Fitting a nanobody to a methionine-rich site on an auxin-responsive protein

A surface that mixes flexible, oily methionines with acidic side chains and exposed backbone poses an awkward chemical problem. A binder has to cover the oily parts without leaving a charge or a hydrogen-bonding group buried and unpartnered. Here that surface belongs to an auxin-responsive protein from Amborella trichopoda, and the binder is a nanobody of 117 residues. All the structures and binding effects described are computed, and nothing has been measured.

The target sequence, which may be one domain of the protein: MADMDDCLSSIEEPNKEQVFRSTKVFMKGQAIGRAVNLNILNSYDQLKDALEDKFQIWGELQNCNHKWVLLYIDHDGEMMIVGDDPWPEFRNIAKKILIYSREEVNRMMMPVDFGF

The starting nanobody: QVQLQESGGGLVQAGGSLRLSCAASGSISRNTSMGWYRQAPGKQRELVAVIFSRYINYADSVKGRFTISRDNAKNTVYLQMDSLRPEDTAVYYCNARRFSVDNEHYWGQGTQVTVSS

A model of the two together, with the target as the first chain:
């Protein structure tokens, strides 16, 4: 009789954490993050395309119009600017991605205890 | 642990130029913003310029006259000060702040800049 279900081997593949690595992305001021799988992306341009679609801000990351800044948190909790690392290294070290406005980044660059 | 050492201050006539340097000892990475602040006698400390990665912000009072830059290989931030005015007279402080959930920031001990008329 029929051995019918090659689909079962697909379904029984490693759980999504082993095959699909999920990195949470948050836009500042929004409580709900979006997931992106960095393992299927090959460049910062592809990351920007995916994020523009997920957050419905088409063209606003690719055009470098200075409206948004991408930041990431690494596994040690350090926050860094996206784009300063080679893509293969970034893909492996980014645990969380943040989308901030340029104005918010300008405020973050100043010391919090400045005294004004 | 980060230690900051300013240099390059001094006395200069109005219209002149100075270049301040701030060398960081210890581990400074791209997750650190660095900047210059100043405090004149009887005034509060104020922002002059700050740099984080490719992003730069200047106080309005210095735009077009001062330029901040960073040499990552030397762990050093610079402030080129041109067209100096007597009101630029102050102690200039270097600051470093890590972009993290912790409020880790470090101050240098300051370097005096005096602009005579």
């Amino acid at each position: 009789m029929a051995d019918m279900d090659d689909c079962l081997s697909s379904i029984e593949e490693p759980n999504k954490e082993q095959v699909f690595r999920s990195t949470k992305v948050f836009m500042k001021g929004q409580a709900i993050g979006r997931a992106v799988n960095l393992n299927i992306l090959n460049s910062y341009d592809q990351l920007k395309d995916a994020l523009e679609d997920k957050f419905q801000i088409w063209g606003e990351l690719q055009n470098c119009n200075h409206k948004w800044v991408l930041l990431y948190i690494d596994h040690d909790g350090e926050m860094m600017i996206v784009g300063d690392d080679p893509w293969p290294e970034f893909r492996n070290i980014a645990k969380k991605i943040l989308i901030y406005s340029r104005e918010e980044v300008n405020r973050m660059m100043m010391p919090v205890d400045f005294g004004f | 642990q980060v230690q900051l050492q300013e240099s390059g201050g001094g006395l200069v006539q109005a219209g002149g130029s100075l270049r301040l340097s701030c060398a960081a000892s210890g581990s400074i990475s791209r997750n650190t913003s660095m900047g210059w602040y100043r405090q004149a006698p009887g005034k509060q400390r104020e922002l002059v310029a700050v740099i984080f990665s490719r992003y730069i912000n200047y106080a309005d009072s210095v735009k077009g006259r001062f330029t901040i830059s960073r040499d990552n290989a030397k762990n050093t931030v610079y402030l080129q000060m041109d067209s100096l005015r007597p009101e630029d007279t102050a102690v200039y402080y270097c600051n470093a702040r890590r972009f993290s959930v912790d409020n880790e920031h470090y101050w240098g001990q300051g370097t005096q800049v005096t602009v005579s008329s």

Numbering runs sequentially along each chain, without an antibody scheme. In the starting model, the nanobody's CDR2 loop lies against target Ile81 and Asp84, CDR1 and CDR3 reach target Glu78 and the region around Met109, and framework residues cover target Pro111 and Phe114. Each variant is made from the baseline, the best design so far, and compared with it. Edits are always to the nanobody.

The first variant changes Tyr55 to Phe in CDR2 and is predicted to be neutral, so the baseline stays. Tyrosine rests against target Val69, Ile81, Arg102 and Met109. Phenylalanine keeps Val69 and Arg102 but trades the others for target Val105. The hydroxyl seems dispensable as long as a ring covers this largely nonpolar patch.

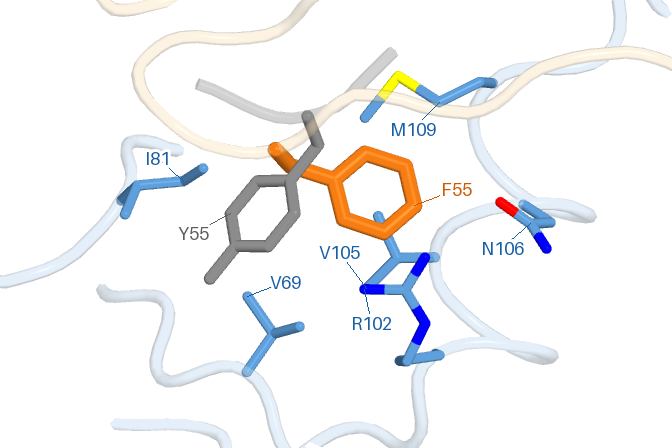
Tyr55 to Phe near target Val69, Ile81, Arg102 and Val105, with the old side chain gray, the new one orange and target residues blue. Each close-up shows one of several predicted models, with close polar atoms joined by dashes; the text goes by what most predictions agree on, which may be fewer bonds.

Changing Ser53 to Leu, also in CDR2, makes the modelled interaction weaker. Serine sits against target Ile81 and hydrogen bonds to target Asp84. Leucine is bulkier and cannot make that bond, and the model no longer places the nanobody reliably.

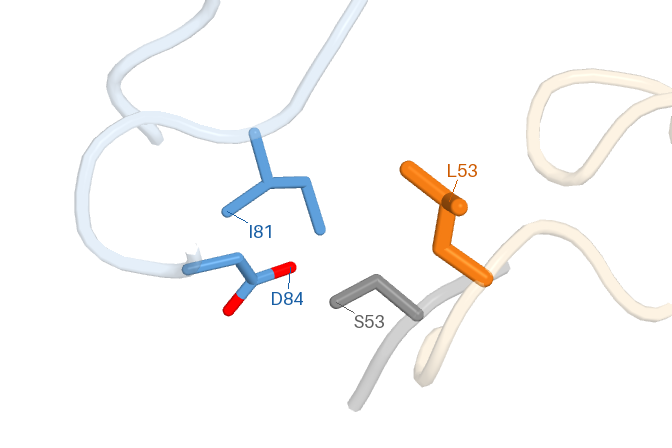
Ser53 to Leu beside target Ile81 and Asp84.

Next door, Phe52 to Asp brings a large predicted loss. The phenyl ring lies on target Ile81 and Met109, whereas the aspartate variant has no dependable pose. A carboxylate is costly to strip of water, and these oily neighbors probably offer little in return.

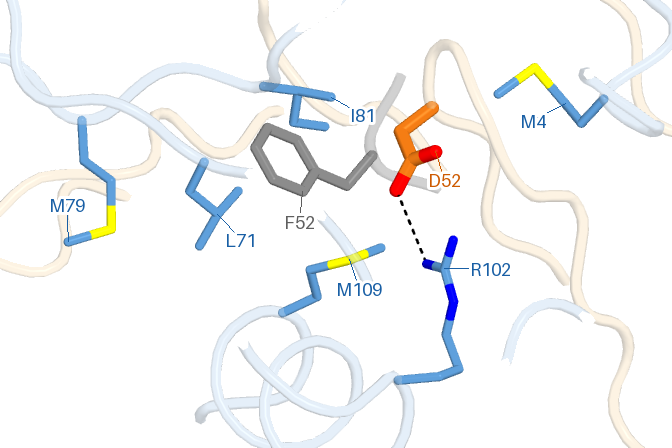
Phe52 to Asp among target Leu71, Met79, Ile81 and Met109.

With Ser53 to Arg, the nanobody is predicted to bind far worse. Arginine might in principle replace serine's hydrogen bond to target Asp84 with a salt bridge, but no convincing complex emerges. Together with the leucine result, this suggests a position with little room, whatever the charge.

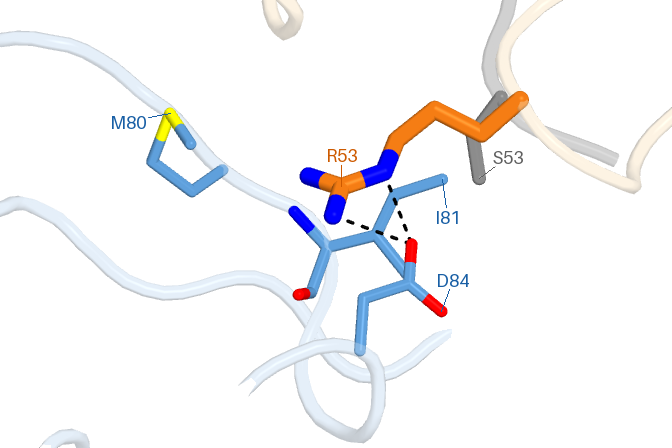
Ser53 to Arg near target Met80, Ile81 and Asp84.

In CDR3, Arg97 to Leu is predicted to be beneficial and becomes the baseline. Arginine hydrogen bonds to the backbone of target Met108 and Met110, while leucine only grazes the stretch from target Met108 to Pro111. The contacts alone do not explain the gain. One possibility is that holding a charge in such nonpolar surroundings costs more than the hydrogen bonds repay.

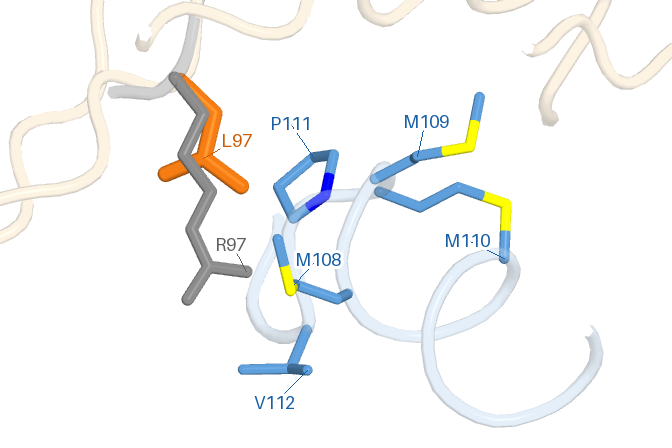
Arg97 to Leu alongside target Met108, Met109, Met110 and Pro111.

Pairing Tyr55 to Asn with Phe99 to Tyr in CDR3 makes binding much less likely, by the model. In the baseline, Tyr55 covers the patch around target Val69 and Ile81, and Phe99 leans on target Met108 while pairing its backbone with target Met79. The variant's placement is uncertain. Both edits add polarity at nonpolar contacts, and either could be responsible.

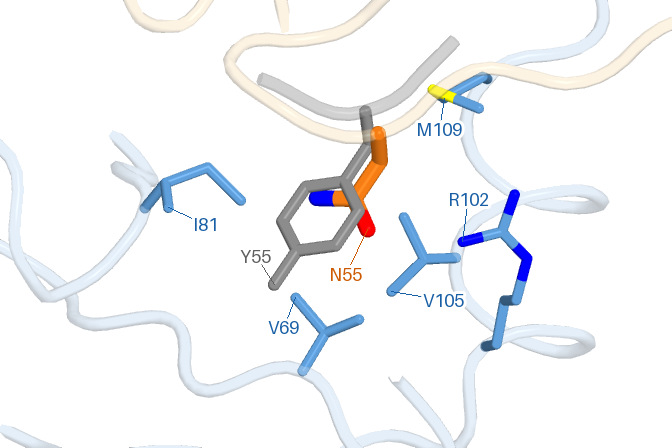
Tyr55 to Asn near target Val69, Ile81, Arg102 and Met109.

Reversing a CDR2 charge, Arg54 to Glu, is predicted to be strongly deleterious. Arginine forms a salt bridge with target Asp84 and hydrogen bonds to the backbone of target Val82. Glutamate holds no lasting contact, and the neighboring Ser53 loses its own bond to Asp84. Repulsion between the carboxylates is the likely cause.

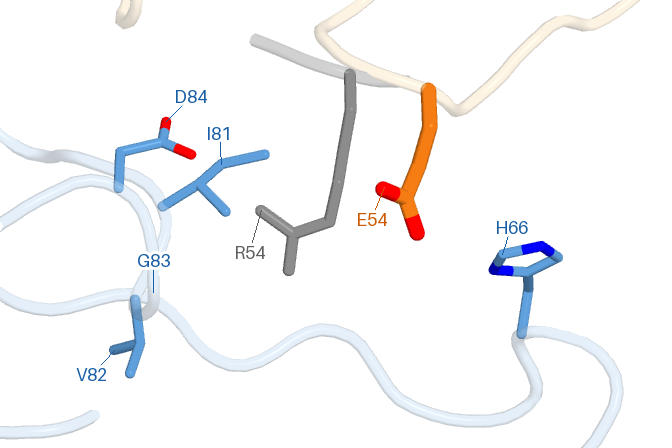
Arg54 to Glu near target Val82 and Asp84.

The modelled interaction also weakens with Asn95 to Val, at the base of CDR3. Both side chains rest on target Pro111, although the nanobody's Asn31 loses touch with target Glu78. The local contacts give no clear reason, and a more hydrophobic side chain brings no predicted benefit here.

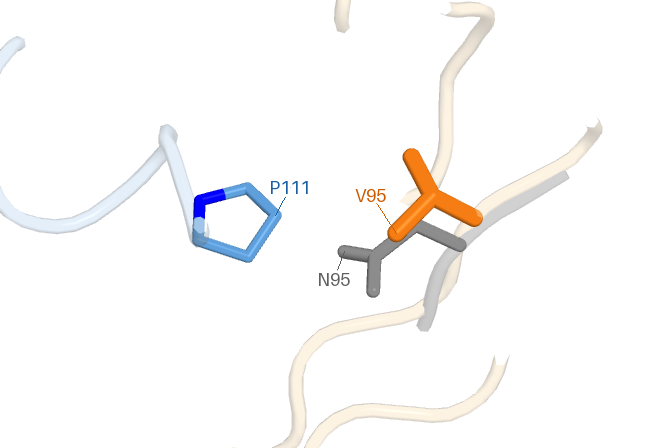
Asn95 to Val next to target Pro111.

A variant combining Ser33 to Leu in CDR1 with His105 to Asn in CDR3 is predicted to bind much worse. Ser33 nestles against target Met109 and hydrogen bonds to its backbone, and His105 touches target Pro111. After the edits, the model cannot settle on a pose. Leucine removes a hydroxyl and adds bulk, but this variant alone cannot apportion the blame.

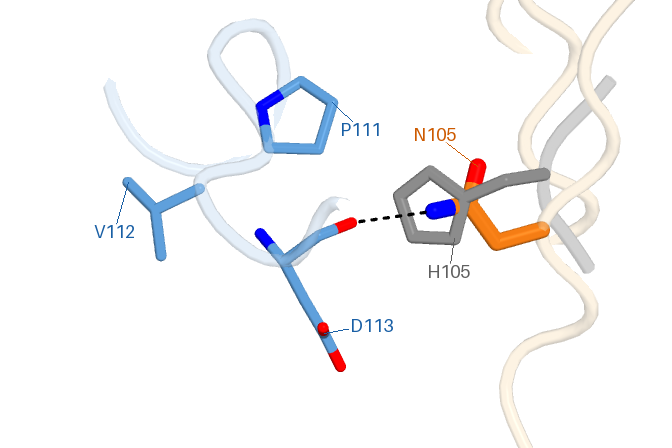
His105 to Asn near target Pro111, Val112 and Asp113.

Combining Phe99 to Leu with the same His105 to Asn gives a predicted gain, and both edits join the baseline. Leu99 preserves the backbone bond to target Met79 and the contact with target Met108, while Asn105 only brushes target Pro111. Elsewhere in the nanobody, Leu97 settles onto that proline, Val101 pairs its backbone with target Gly77, and Gln44 bonds to the backbone of target Phe116. CDR3 may be seating better, though neither edit can be credited separately. Since Asn105 is tolerated here, Leu33 becomes the likelier culprit in the previous variant.

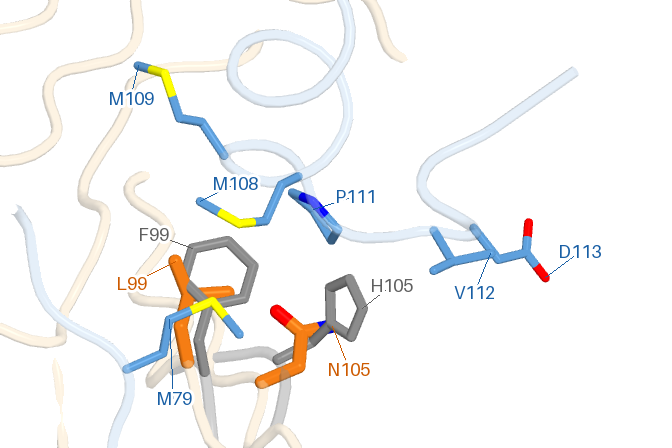
Phe99 to Leu and His105 to Asn, with target Met79, Met108 and Pro111.

For Tyr55 to Arg, the prediction is a large loss. The pose shifts, and arginine leaves the tyrosine's patch around target Val69 and Ile81 to form a salt bridge with target Asp84 and touch target Phe114. CDR1 finds new contacts, but its Ser33 comes away from target Met109. The new salt bridge apparently cannot make up for the ring and the arrangement it supported.

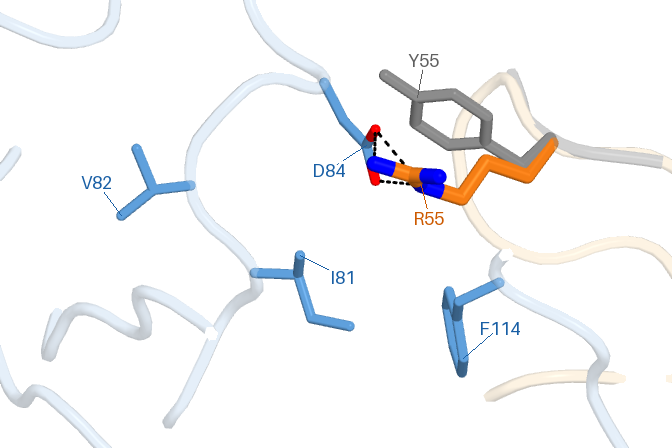
Tyr55 to Arg with target Ile81, Val82, Asp84 and Phe114, the old binder laid onto the new pose.

Changing Ser100 to Gly in CDR3 strengthens the modelled interaction, and this edit is carried forward. Either residue only skims target Gly77, Glu78 and Met79. In the framework, Arg45 gains a hydrogen bond to the backbone of target Phe114 as Gln44 loses its bond to target Phe116. These contacts do not account for the gain, but glycine's freedom may ease the loop between the backbone bonds made by Leu99 and Val101.

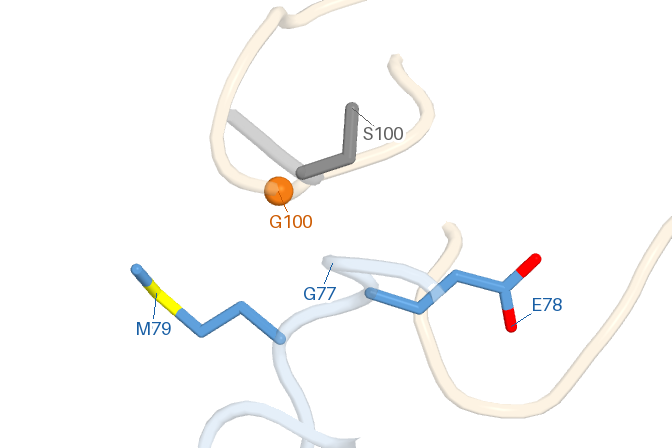
Ser100 to Gly beside target Gly77, Glu78 and Met79.

Leu99 to Thr leaves the nanobody far less likely to bind, by the model. Threonine still touches target Met108, but the backbone bond to target Met79 disappears, as does the one from Val101 to target Gly77. Phenylalanine and leucine both support the Met79 pairing, so a shorter, polar side chain branched next to the backbone may hold the loop differently.

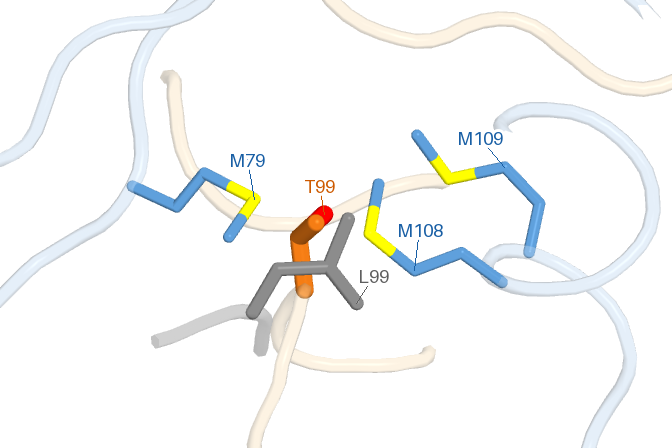
Leu99 to Thr near target Met79, Met108 and Met109.

In CDR1, Arg30 to His is predicted to be deleterious. Arginine lies along target Met80 and forms a salt bridge with target Asp85, whereas histidine makes only glancing contact with target Asp84. The bond from Ser53 to that aspartate also goes. Shorter and mostly uncharged, histidine probably lacks both the reach and the attraction this acidic loop calls for.

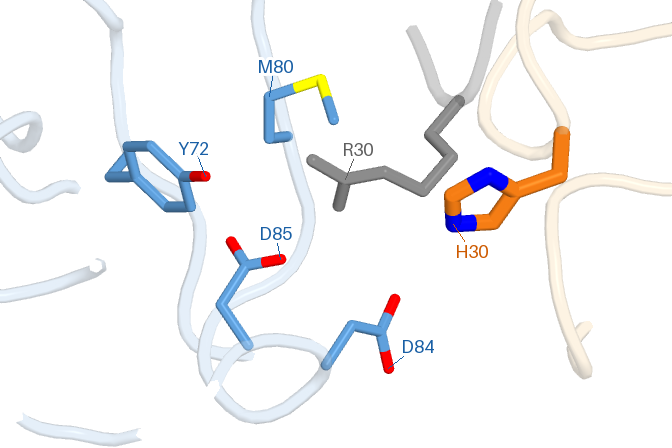
Arg30 to His near target Met80, Asp84 and Asp85.

A large predicted loss follows Val50 to Lys in CDR2. Lysine keeps valine's contact with target Met109 and adds a hydrogen bond to its backbone. However, Ser33 loses its bond to that same backbone, Phe52 leaves target Met108, and Tyr55 leaves target Arg102. The long, charged side chain seems to disturb its neighbors while bringing a charge into an oily region.

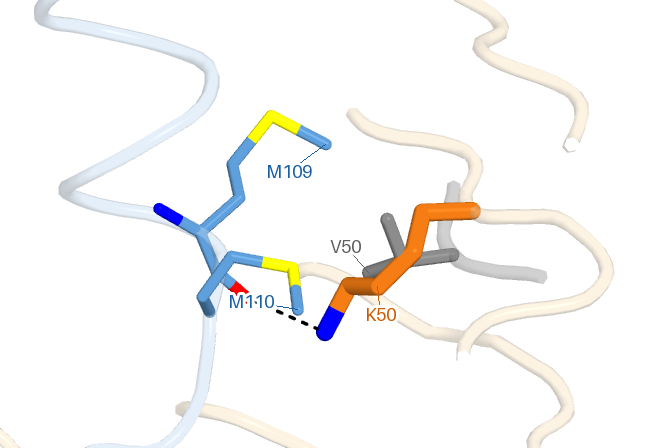
Val50 to Lys beside target Met109 and Met110.

Making Ser33 to Thr together with Tyr55 to Phe greatly weakens the modelled interaction. Phe55 keeps the tyrosine's contacts. Thr33 still touches target Met109 but loses the backbone hydrogen bond, and CDR1 contacts rearrange around target Met80. Because Phe55 alone is predicted to be neutral in the starting design, suspicion falls on threonine's extra methyl group, although the baselines differ.

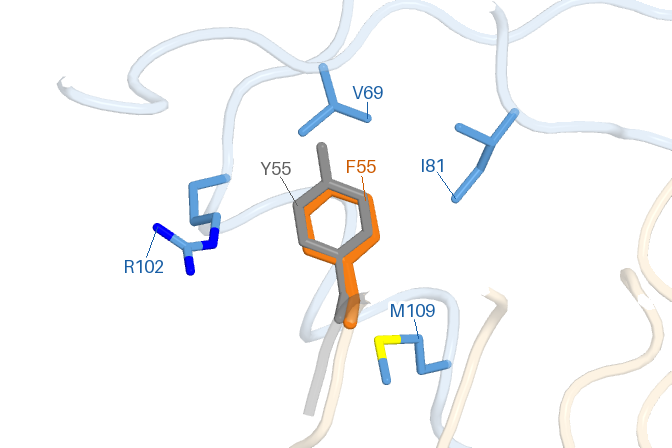
Tyr55 to Phe among target Val69, Ile81, Arg102 and Met109.

Asn95 to Ser makes essentially no predicted difference, and the baseline keeps asparagine. Serine has only a faint contact with target Pro111, which Asn105 now touches as Leu97 moves off it. Set beside the valine result, this hints that a small polar residue suits position 95 and that its direct contact matters little.

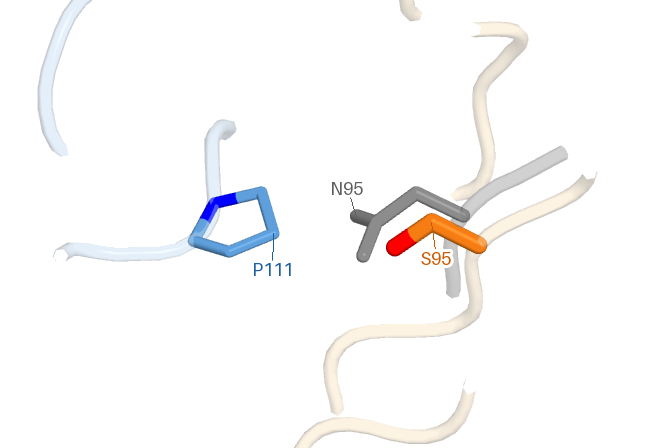
Asn95 to Ser next to target Pro111.

With Phe52 to Tyr and, in CDR3, Val101 to Thr, the nanobody is predicted to bind worse. Tyr52 stays on target Ile81 and Met109, exchanges target Met108 for Leu71, and hydrogen bonds to the backbone of target Met79. Thr101 keeps its backbone bond to target Gly77 but loses valine's contact with target Ile73. Each edit puts a hydroxyl near nonpolar surface, and their effects cannot be separated.

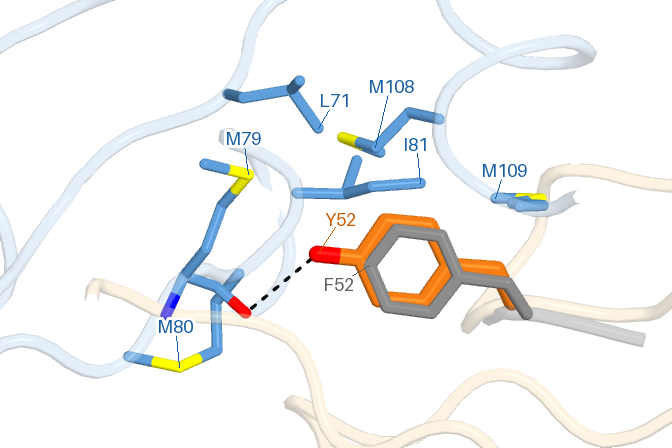
Phe52 to Tyr among target Leu71, Met79, Ile81, Met108 and Met109.

The best design overall carries Arg97 to Leu, Phe99 to Leu, Ser100 to Gly and His105 to Asn, all in CDR3. It is predicted to bind far better than the start, and the model is confident in its interface.

The final nanobody: QVQLQESGGGLVQAGGSLRLSCAASGSISRNTSMGWYRQAPGKQRELVAVIFSRYINYADSVKGRFTISRDNAKNTVYLQMDSLRPEDTAVYYCNALRLGVDNENYWGQGTQVTVSS

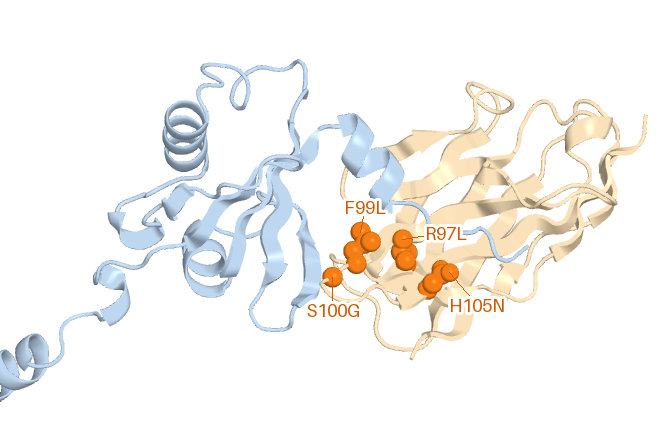
The whole final complex, with the target pale blue, the binder pale orange and side chains that differ from the start as orange spheres.

For this target, the predictions favor a nonpolar center with positive charges toward the edge. Over target Val69, Ile81 and Met109, that means a compact Val50, Phe52 and an aromatic ring at nanobody position 55. Target Asp84 and Asp85 are well met by the nanobody's Arg54 and Arg30, while small serines at 33 and 53 supply hydrogen bonds where larger residues appear not to fit. Framework Tyr37, Arg45, Leu47 and Trp107 cover target Met110, Pro111 and Phe114, and Arg98 pairs with target Glu78, though no variant tests these.

In CDR3, the model prefers a small polar residue at 95, leucine at 97 and glycine at 100, with Leu99 and Val101 pairing their backbones along the target strand. It disfavors charges in the oily center, an acid facing target Asp84, added bulk at the two serines and threonine at 99. An extra hydrogen bond or salt bridge is not expected to help when it comes at the cost of the surrounding fit.